# Mutating a minibinder against a Planctomycetia acyl-CoA hydrolase

The target was an acyl-CoA hydrolase from Planctomycetia.

Target sequence: MSSPLTLSHRLVLPQDVNHHQTLYAGSLLKYALEAAYVTASQTVGPSANLVLRRVLNIECRRPVPLGTTVTIQGMPLYAARAYLVIGLVGEPWKTSRSVEEEAWLEGLMGFAQTDREGRPAPLPEDLVLGDPQELEVSDSMQKAWARILKRWKKLQTIR

Starting minibinder sequence: MSRKEEFKKRVEELLREAKEKGLDDLEVMKEFLEKHGYLANKYLGIEPKDYMTYQLQLDFERKPDGTLELKVTIIDEDGNTSIFDFSVS

All structures and effects on binding here were computed, not measured, and are at best reasonable guesses.

## 1. D50P

Predicted binding was greatly improved by the binder loop mutation D50P. Like the aspartate, the proline lay against target H20 and hydrogen-bonded through its backbone to target T22. Elsewhere, binder M52 gained contact with target A25, and binder L56 with target L29. Proline restricts the backbone, so it may have held the loop in a shape that suited the target. This mutant became the current lead.

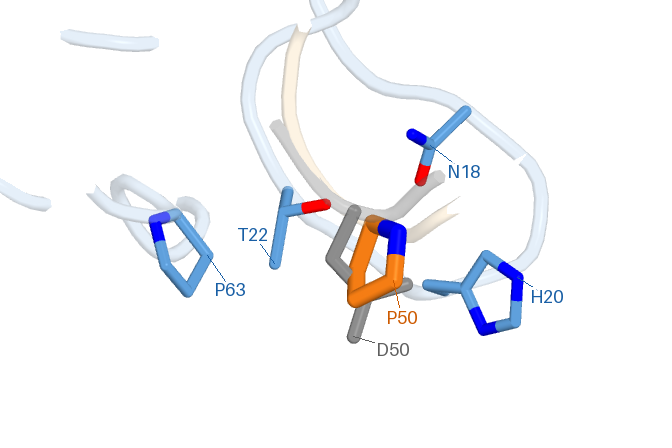
D50P near target N18, H20, T22 and P63, with the old side chain in gray, the new one in orange and target residues in blue. Dashes in these pictures mark polar contacts in a single prediction; the text follows the consensus of the predictions, so the two can differ.

## 2. Q57I and E61W

Combining Q57I and E61W in the binder's first strand made predicted affinity fall sharply. Q57 had rested against target L56, whereas isoleucine only grazed target V55 and L56. The tryptophan brushed target R53 and R54, little more than the glutamate had done, and binder M52 lost target A25. Neither hydrophobic side chain seemed to find a surface to bury against, and both were discarded.

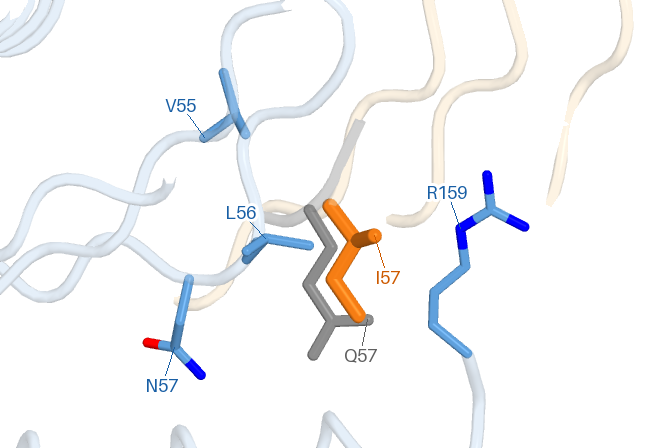
Q57I with target V55, L56 and N57.

## 3. L33K and E34I

The pair L33K and E34I, in the binder's second helix, was predicted to be strongly deleterious. Binder L33 had nestled against target L29 and L33, and binder E34 had formed a salt bridge with target K30. The mutant could not be placed reliably on the target. Putting a charge among leucines and removing an ion pair were both plausible causes.

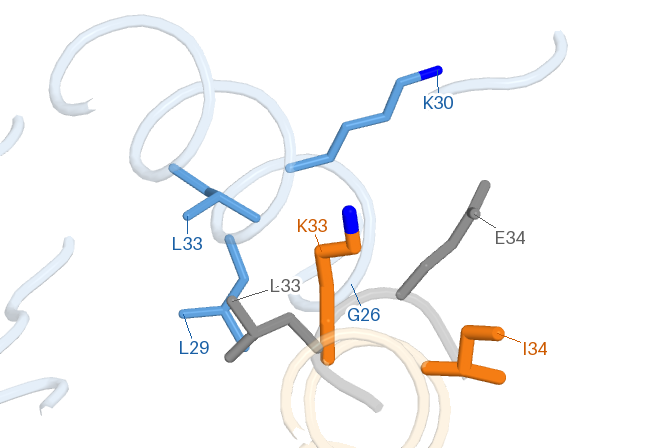
L33K and E34I with target G26, L29, K30 and L33.

## 4. K30L

With K30L alone, in the second helix, predicted binding was reduced. The leucine touched target K30, L33 and E34 but could not replace the lysine's salt bridge to target E34. The neighboring bridge from binder E34 to target K30 also disappeared, as did binder Q57's contact with target L56. A new backbone hydrogen bond from binder K49 to target N18 apparently did not compensate, and the current lead stayed.

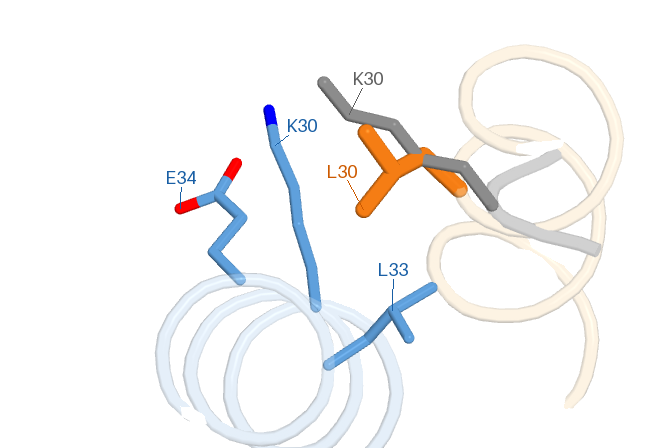
K30L with target K30, L33 and E34.

## 5. L56Q and L58F

Predicted affinity dropped steeply for the first-strand mutant L56Q with L58F. In the current lead, binder L56 touched target L29 and I58, and binder L58 touched target V55. Their backbones hydrogen-bonded to those of target I58 and V55, respectively, pairing the two proteins strand to strand. No dependable arrangement emerged for the mutant, perhaps because glutamine was too polar or phenylalanine too bulky for this seam.

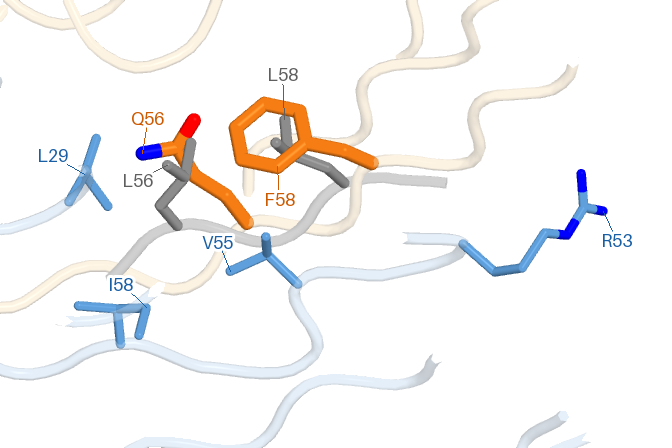
L56Q and L58F with target L29, R53, V55 and I58.

## 6. E34N and L56E

E34N in the second helix, together with L56E in the first strand, greatly reduced predicted binding. Asparagine lacked the charge for the salt bridge with target K30, while glutamate put a charge where leucine had met the hydrophobic target L29 and I58. The binder's position became uncertain, and either change could have been responsible.

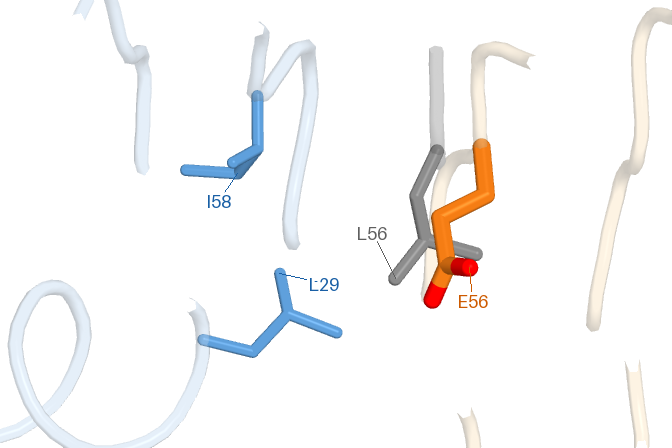
L56E with target L29 and I58.

## 7. L56V and D59V

Two valines in the first strand, L56V and D59V, were predicted to be highly deleterious. Again the complex could not be modelled with confidence. Valine generally suits strands, but it may have been too short to reach target L29 and I58 as binder L56 had. It also could not reproduce binder D59's salt bridge with target R54. Position 56 was never changed alone, so its share of these losses remained unknown.

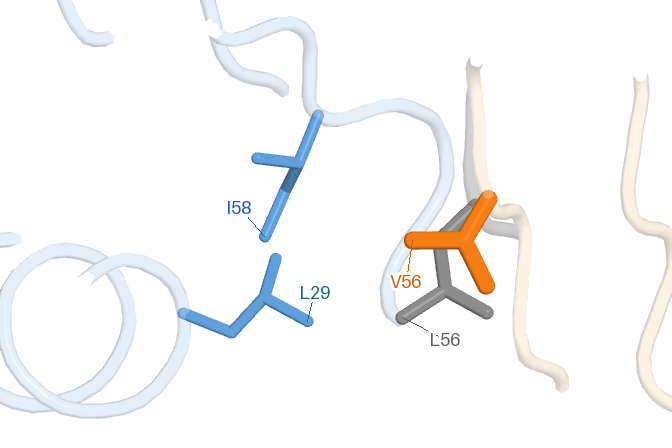
L56V with target L29 and I58.

## 8. D25E and K49L

The loop mutations D25E and K49L brought a large fall in predicted affinity. Binder D25 had leaned on target V51, and binder K49 had only skimmed target N18 and H20. The mutant had no trustworthy placement, which these modest contacts did not explain.

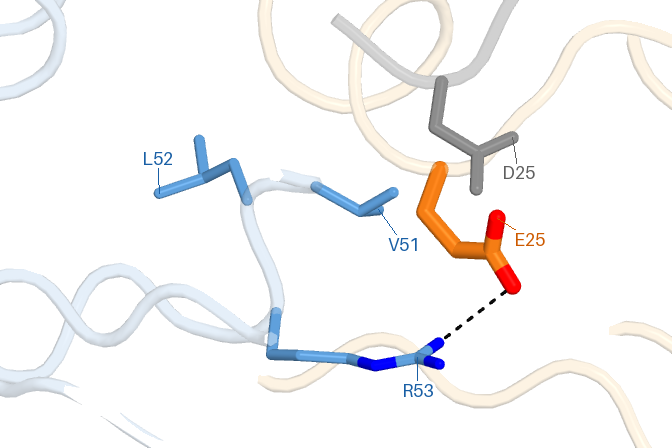
D25E with target V51, L52 and R53.

## 9. L23Y and P48D

Changing two loop residues, L23Y and P48D, was predicted to be strongly beneficial. Neither residue at position 23 touched the target consistently. Nor had P48, but D48 made a backbone hydrogen bond to target H20, possibly because replacing proline freed the backbone. Binder Y51 gained target R61 and binder Q57 hydrogen-bonded to target N57, while binder K30 lost its salt bridge with target E34. The two mutations' effects could not be separated, and both entered the current lead.

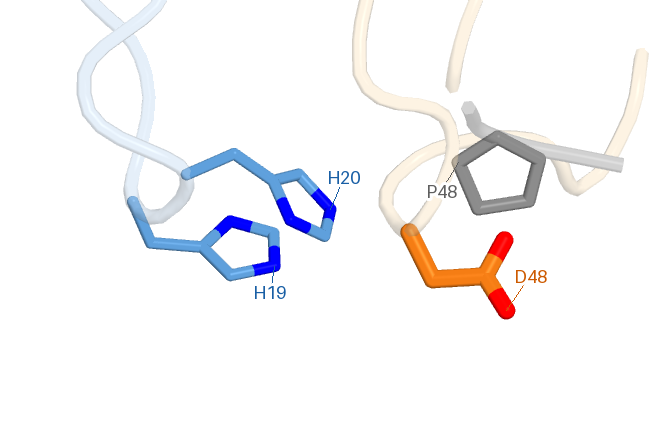
P48D with target H19 and H20.

## 10. Q57E

Predicted affinity fell with Q57E in the first strand. The glutamine had contacted target L56 and hydrogen-bonded to target N57, whereas glutamate kept only faint contact with target V55 and L56. Binder M52 also lost target L28, although binder K30 regained its salt bridge. Since the two side chains are similar in size, the added charge or the lost amide probably mattered. Q57 was retained.

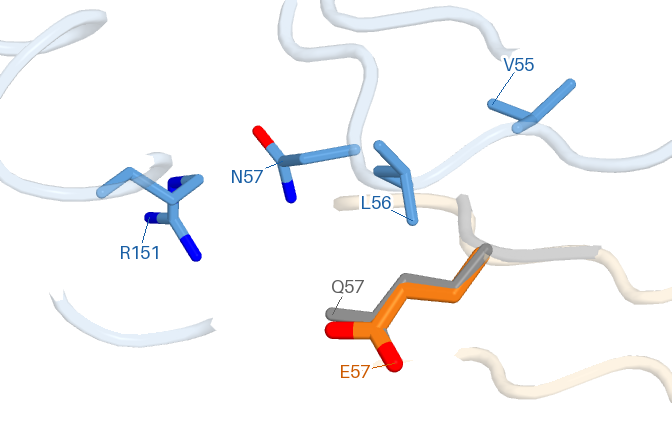
Q57E with target V55, L56 and N57.

## 11. Y38L and E47K

The mutant carrying Y38L in the second helix and E47K in a loop had reduced predicted binding. Both before and after, position 38 hardly reached target Y24 and position 47 hardly reached target H19. Binder D48 now bonded to target H20 through its side chain instead of its backbone. The nearby charge reversal may have shifted the loop, but the contacts gave no clear explanation.

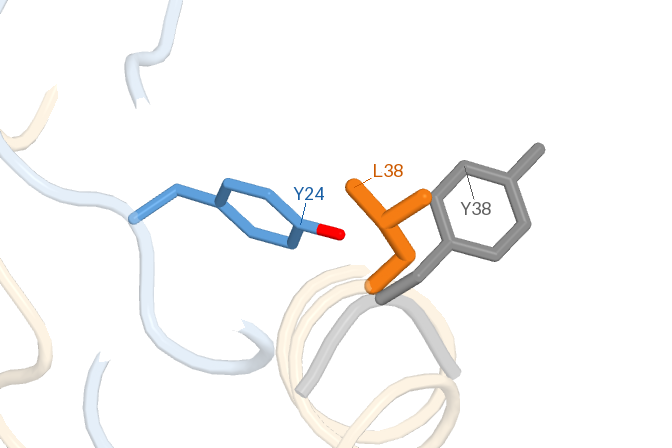
Y38L with target Y24.

## 12. Y51F and F60L

Y51F in the loop and F60L in the first strand were together predicted to be deleterious. F51 kept all of the tyrosine's contacts along target C60 to P63. L60 still paired with the backbone of target R53 but lost a second hydrogen bond to that residue. Binder L26 lost target L33, and binder L56 lost side-chain contact with target I58. These losses seemingly outweighed the gains, which included a salt bridge from binder D25 to target R53.

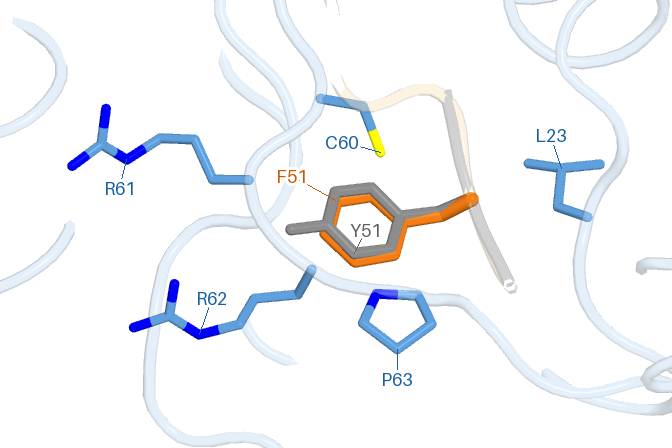
Y51F with target C60, R61, R62 and P63.

## 13. K30L and N41E

Predicted affinity rose when K30L was combined with N41E, both in the second helix. L30 touched target K30, L33 and E34, where the lysine had by now touched only L33. N41 had scarcely reached target A25, but the longer glutamate lay against it and hydrogen-bonded to its backbone. Binder Y54 also gained target A25, while binder Q57 lost its bond to target N57.

Unlike in mutant 4, the lysine had no salt bridge to give up, which may have made leucine acceptable. Alternatively, N41E may have supplied the whole gain. Both were carried into the current lead.

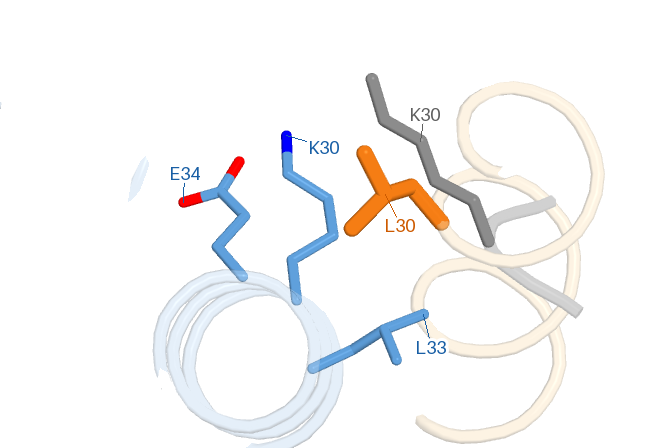
K30L with target K30, L33 and E34.

## 14. Q57L and L58M

Predicted binding was essentially unchanged by Q57L with L58M in the first strand. L57 kept the contact with target L56 that isoleucine and glutamate had weakened. M58 preserved both the side-chain contact and the backbone pairing with target V55. The seam appeared to tolerate these hydrophobic replacements, but the current lead was kept.

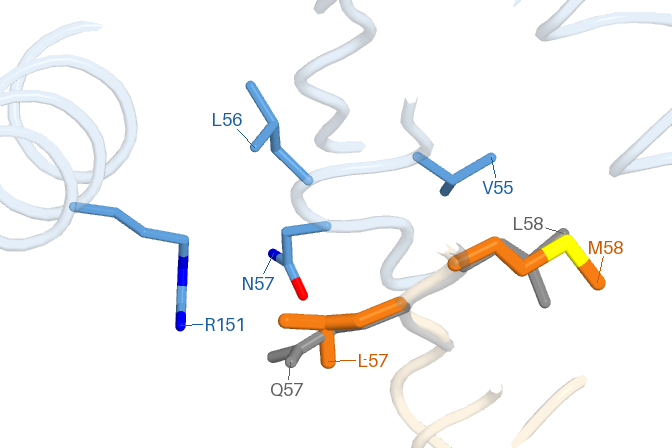
Q57L and L58M with target V55, L56 and N57.

## 15. L30R and Q55L

For L30R in the second helix plus Q55L in the first strand, predicted affinity fell substantially. Arginine touched only target L33, losing target K30 and E34 and forming no salt bridge. Binder Q55 had hydrogen-bonded to target N57 and contacted target E59, whereas leucine merely rested against N57. That polar pair probably suited an amide better, though either mutation could have caused the fall.

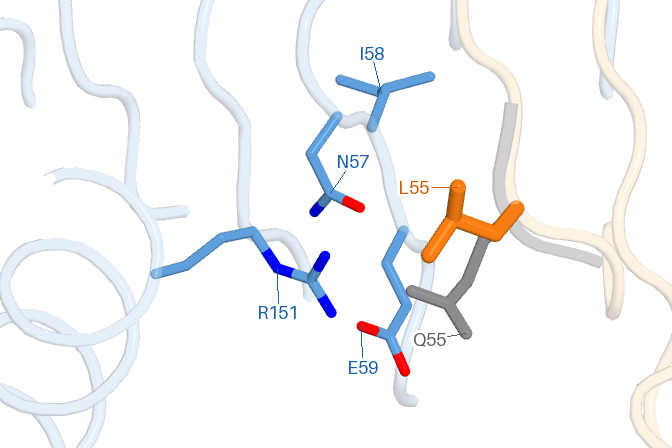
Q55L with target N57, I58 and E59.

## 16. K49E and F60L

Predicted binding was much reduced by K49E in the loop with F60L in the first strand. E49 lost the backbone hydrogen bond to target N18. L60 kept its strand pairing but lost the second hydrogen bond and the side-chain contact with target R53. Binder L30 also slipped off target K30 and E34. Both mutants containing F60L lost that second bond, hinting that the ring helped position the strand, though F60L was never tested alone.

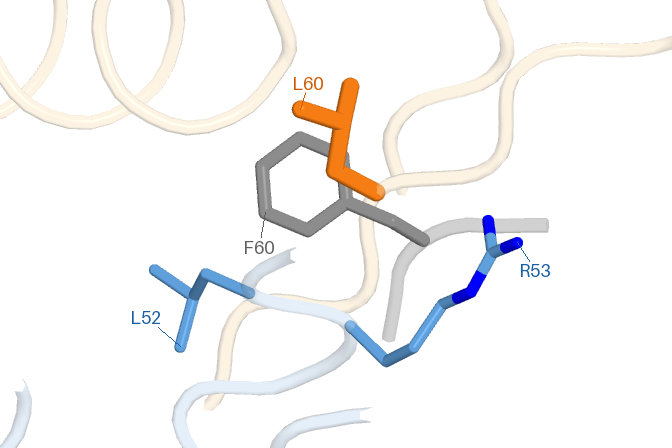
F60L with target L52 and R53.

## 17. Y38M and R62L

Y38M in the second helix with R62L in the first strand was predicted to be about neutral. Methionine still touched target Y24 but lacked the tyrosine's hydrogen bond to it. L62 had no consistent contact, whereas the arginine had bonded to the backbone of target L52. Binder Y23 now made a bond to that backbone and touched target V51, perhaps compensating. Neither mutation was adopted.

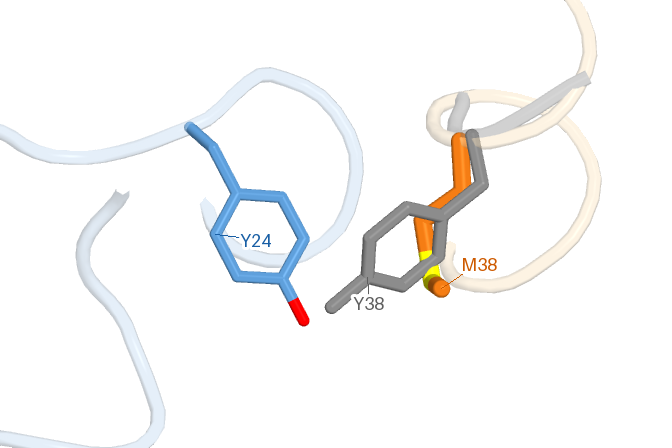
Y38M with target Y24.

## 18. L26Y and Y54M

L26Y in the second helix and Y54M in the loop lowered predicted affinity. Y26 touched target L33 and Y37 as the leucine had, but M54 left target A25 and only brushed target I58. Binder L33 lost target L29, and binder M52 lost target L28 and L29. Either mutation may have loosened this hydrophobic cluster, and the current lead stood.

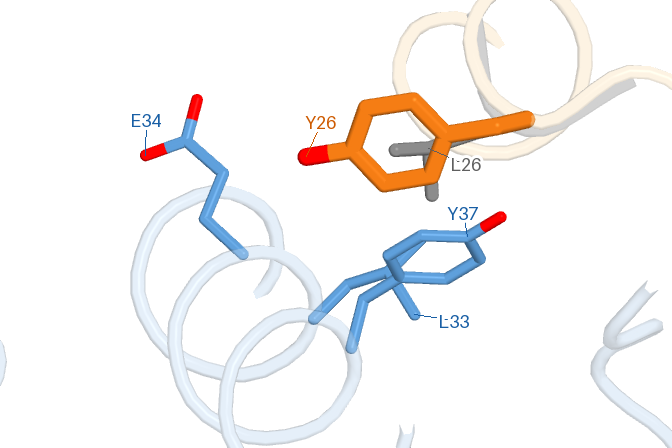
L26Y with target L33, E34 and Y37.

## What the predictions favored

The best design was mutant 13, which carried L23Y, K30L, N41E, P48D and D50P. Its predicted binding was greatly improved over the start, and its interface was modelled confidently.

Final sequence: MSRKEEFKKRVEELLREAKEKGYDDLEVMLEFLEKHGYLAEKYLGIEDKPYMTYQLQLDFERKPDGTLELKVTIIDEDGNTSIFDFSVS

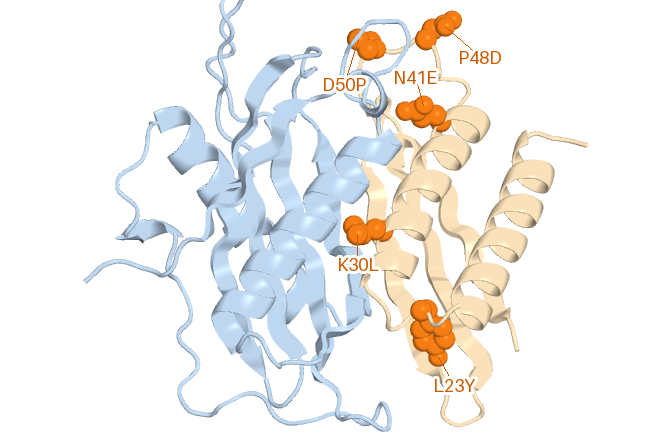
The final complex, with the target in pale blue, the binder in pale orange and side chains that differ from the start as orange spheres.

The predictions favored hydrophobic side chains over the target's helical face. Binder L26, L30, L33, M52 and L56 covered target L28, L29, L33 and Y37. At the rim, binder E34 paired with target K30 and binder E41 bonded to the backbone of target A25.

They also favored a binder strand paired through L56, L58 and F60 with target I58, V55 and R53. The preferred side chains were glutamine at 55 for target N57, glutamine or leucine at 57, leucine or methionine at 58, aspartate at 59 for target R54, and phenylalanine at 60. In the preceding loop, binder D48, K49 and P50 made backbone bonds to target H20, N18 and T22, and the ring of binder Y51 lay along target C60 to P63. Proline at 50 was the only gain traced to a single mutation.

The predictions disfavored glutamate at binder position 57, and leucine at 30 while lysine there still made a salt bridge. Judging less certainly from paired mutations, they also argued against a charge at 33, polar or shorter residues at 56, replacing K49 or F60, and removing the acids at 34 and 59.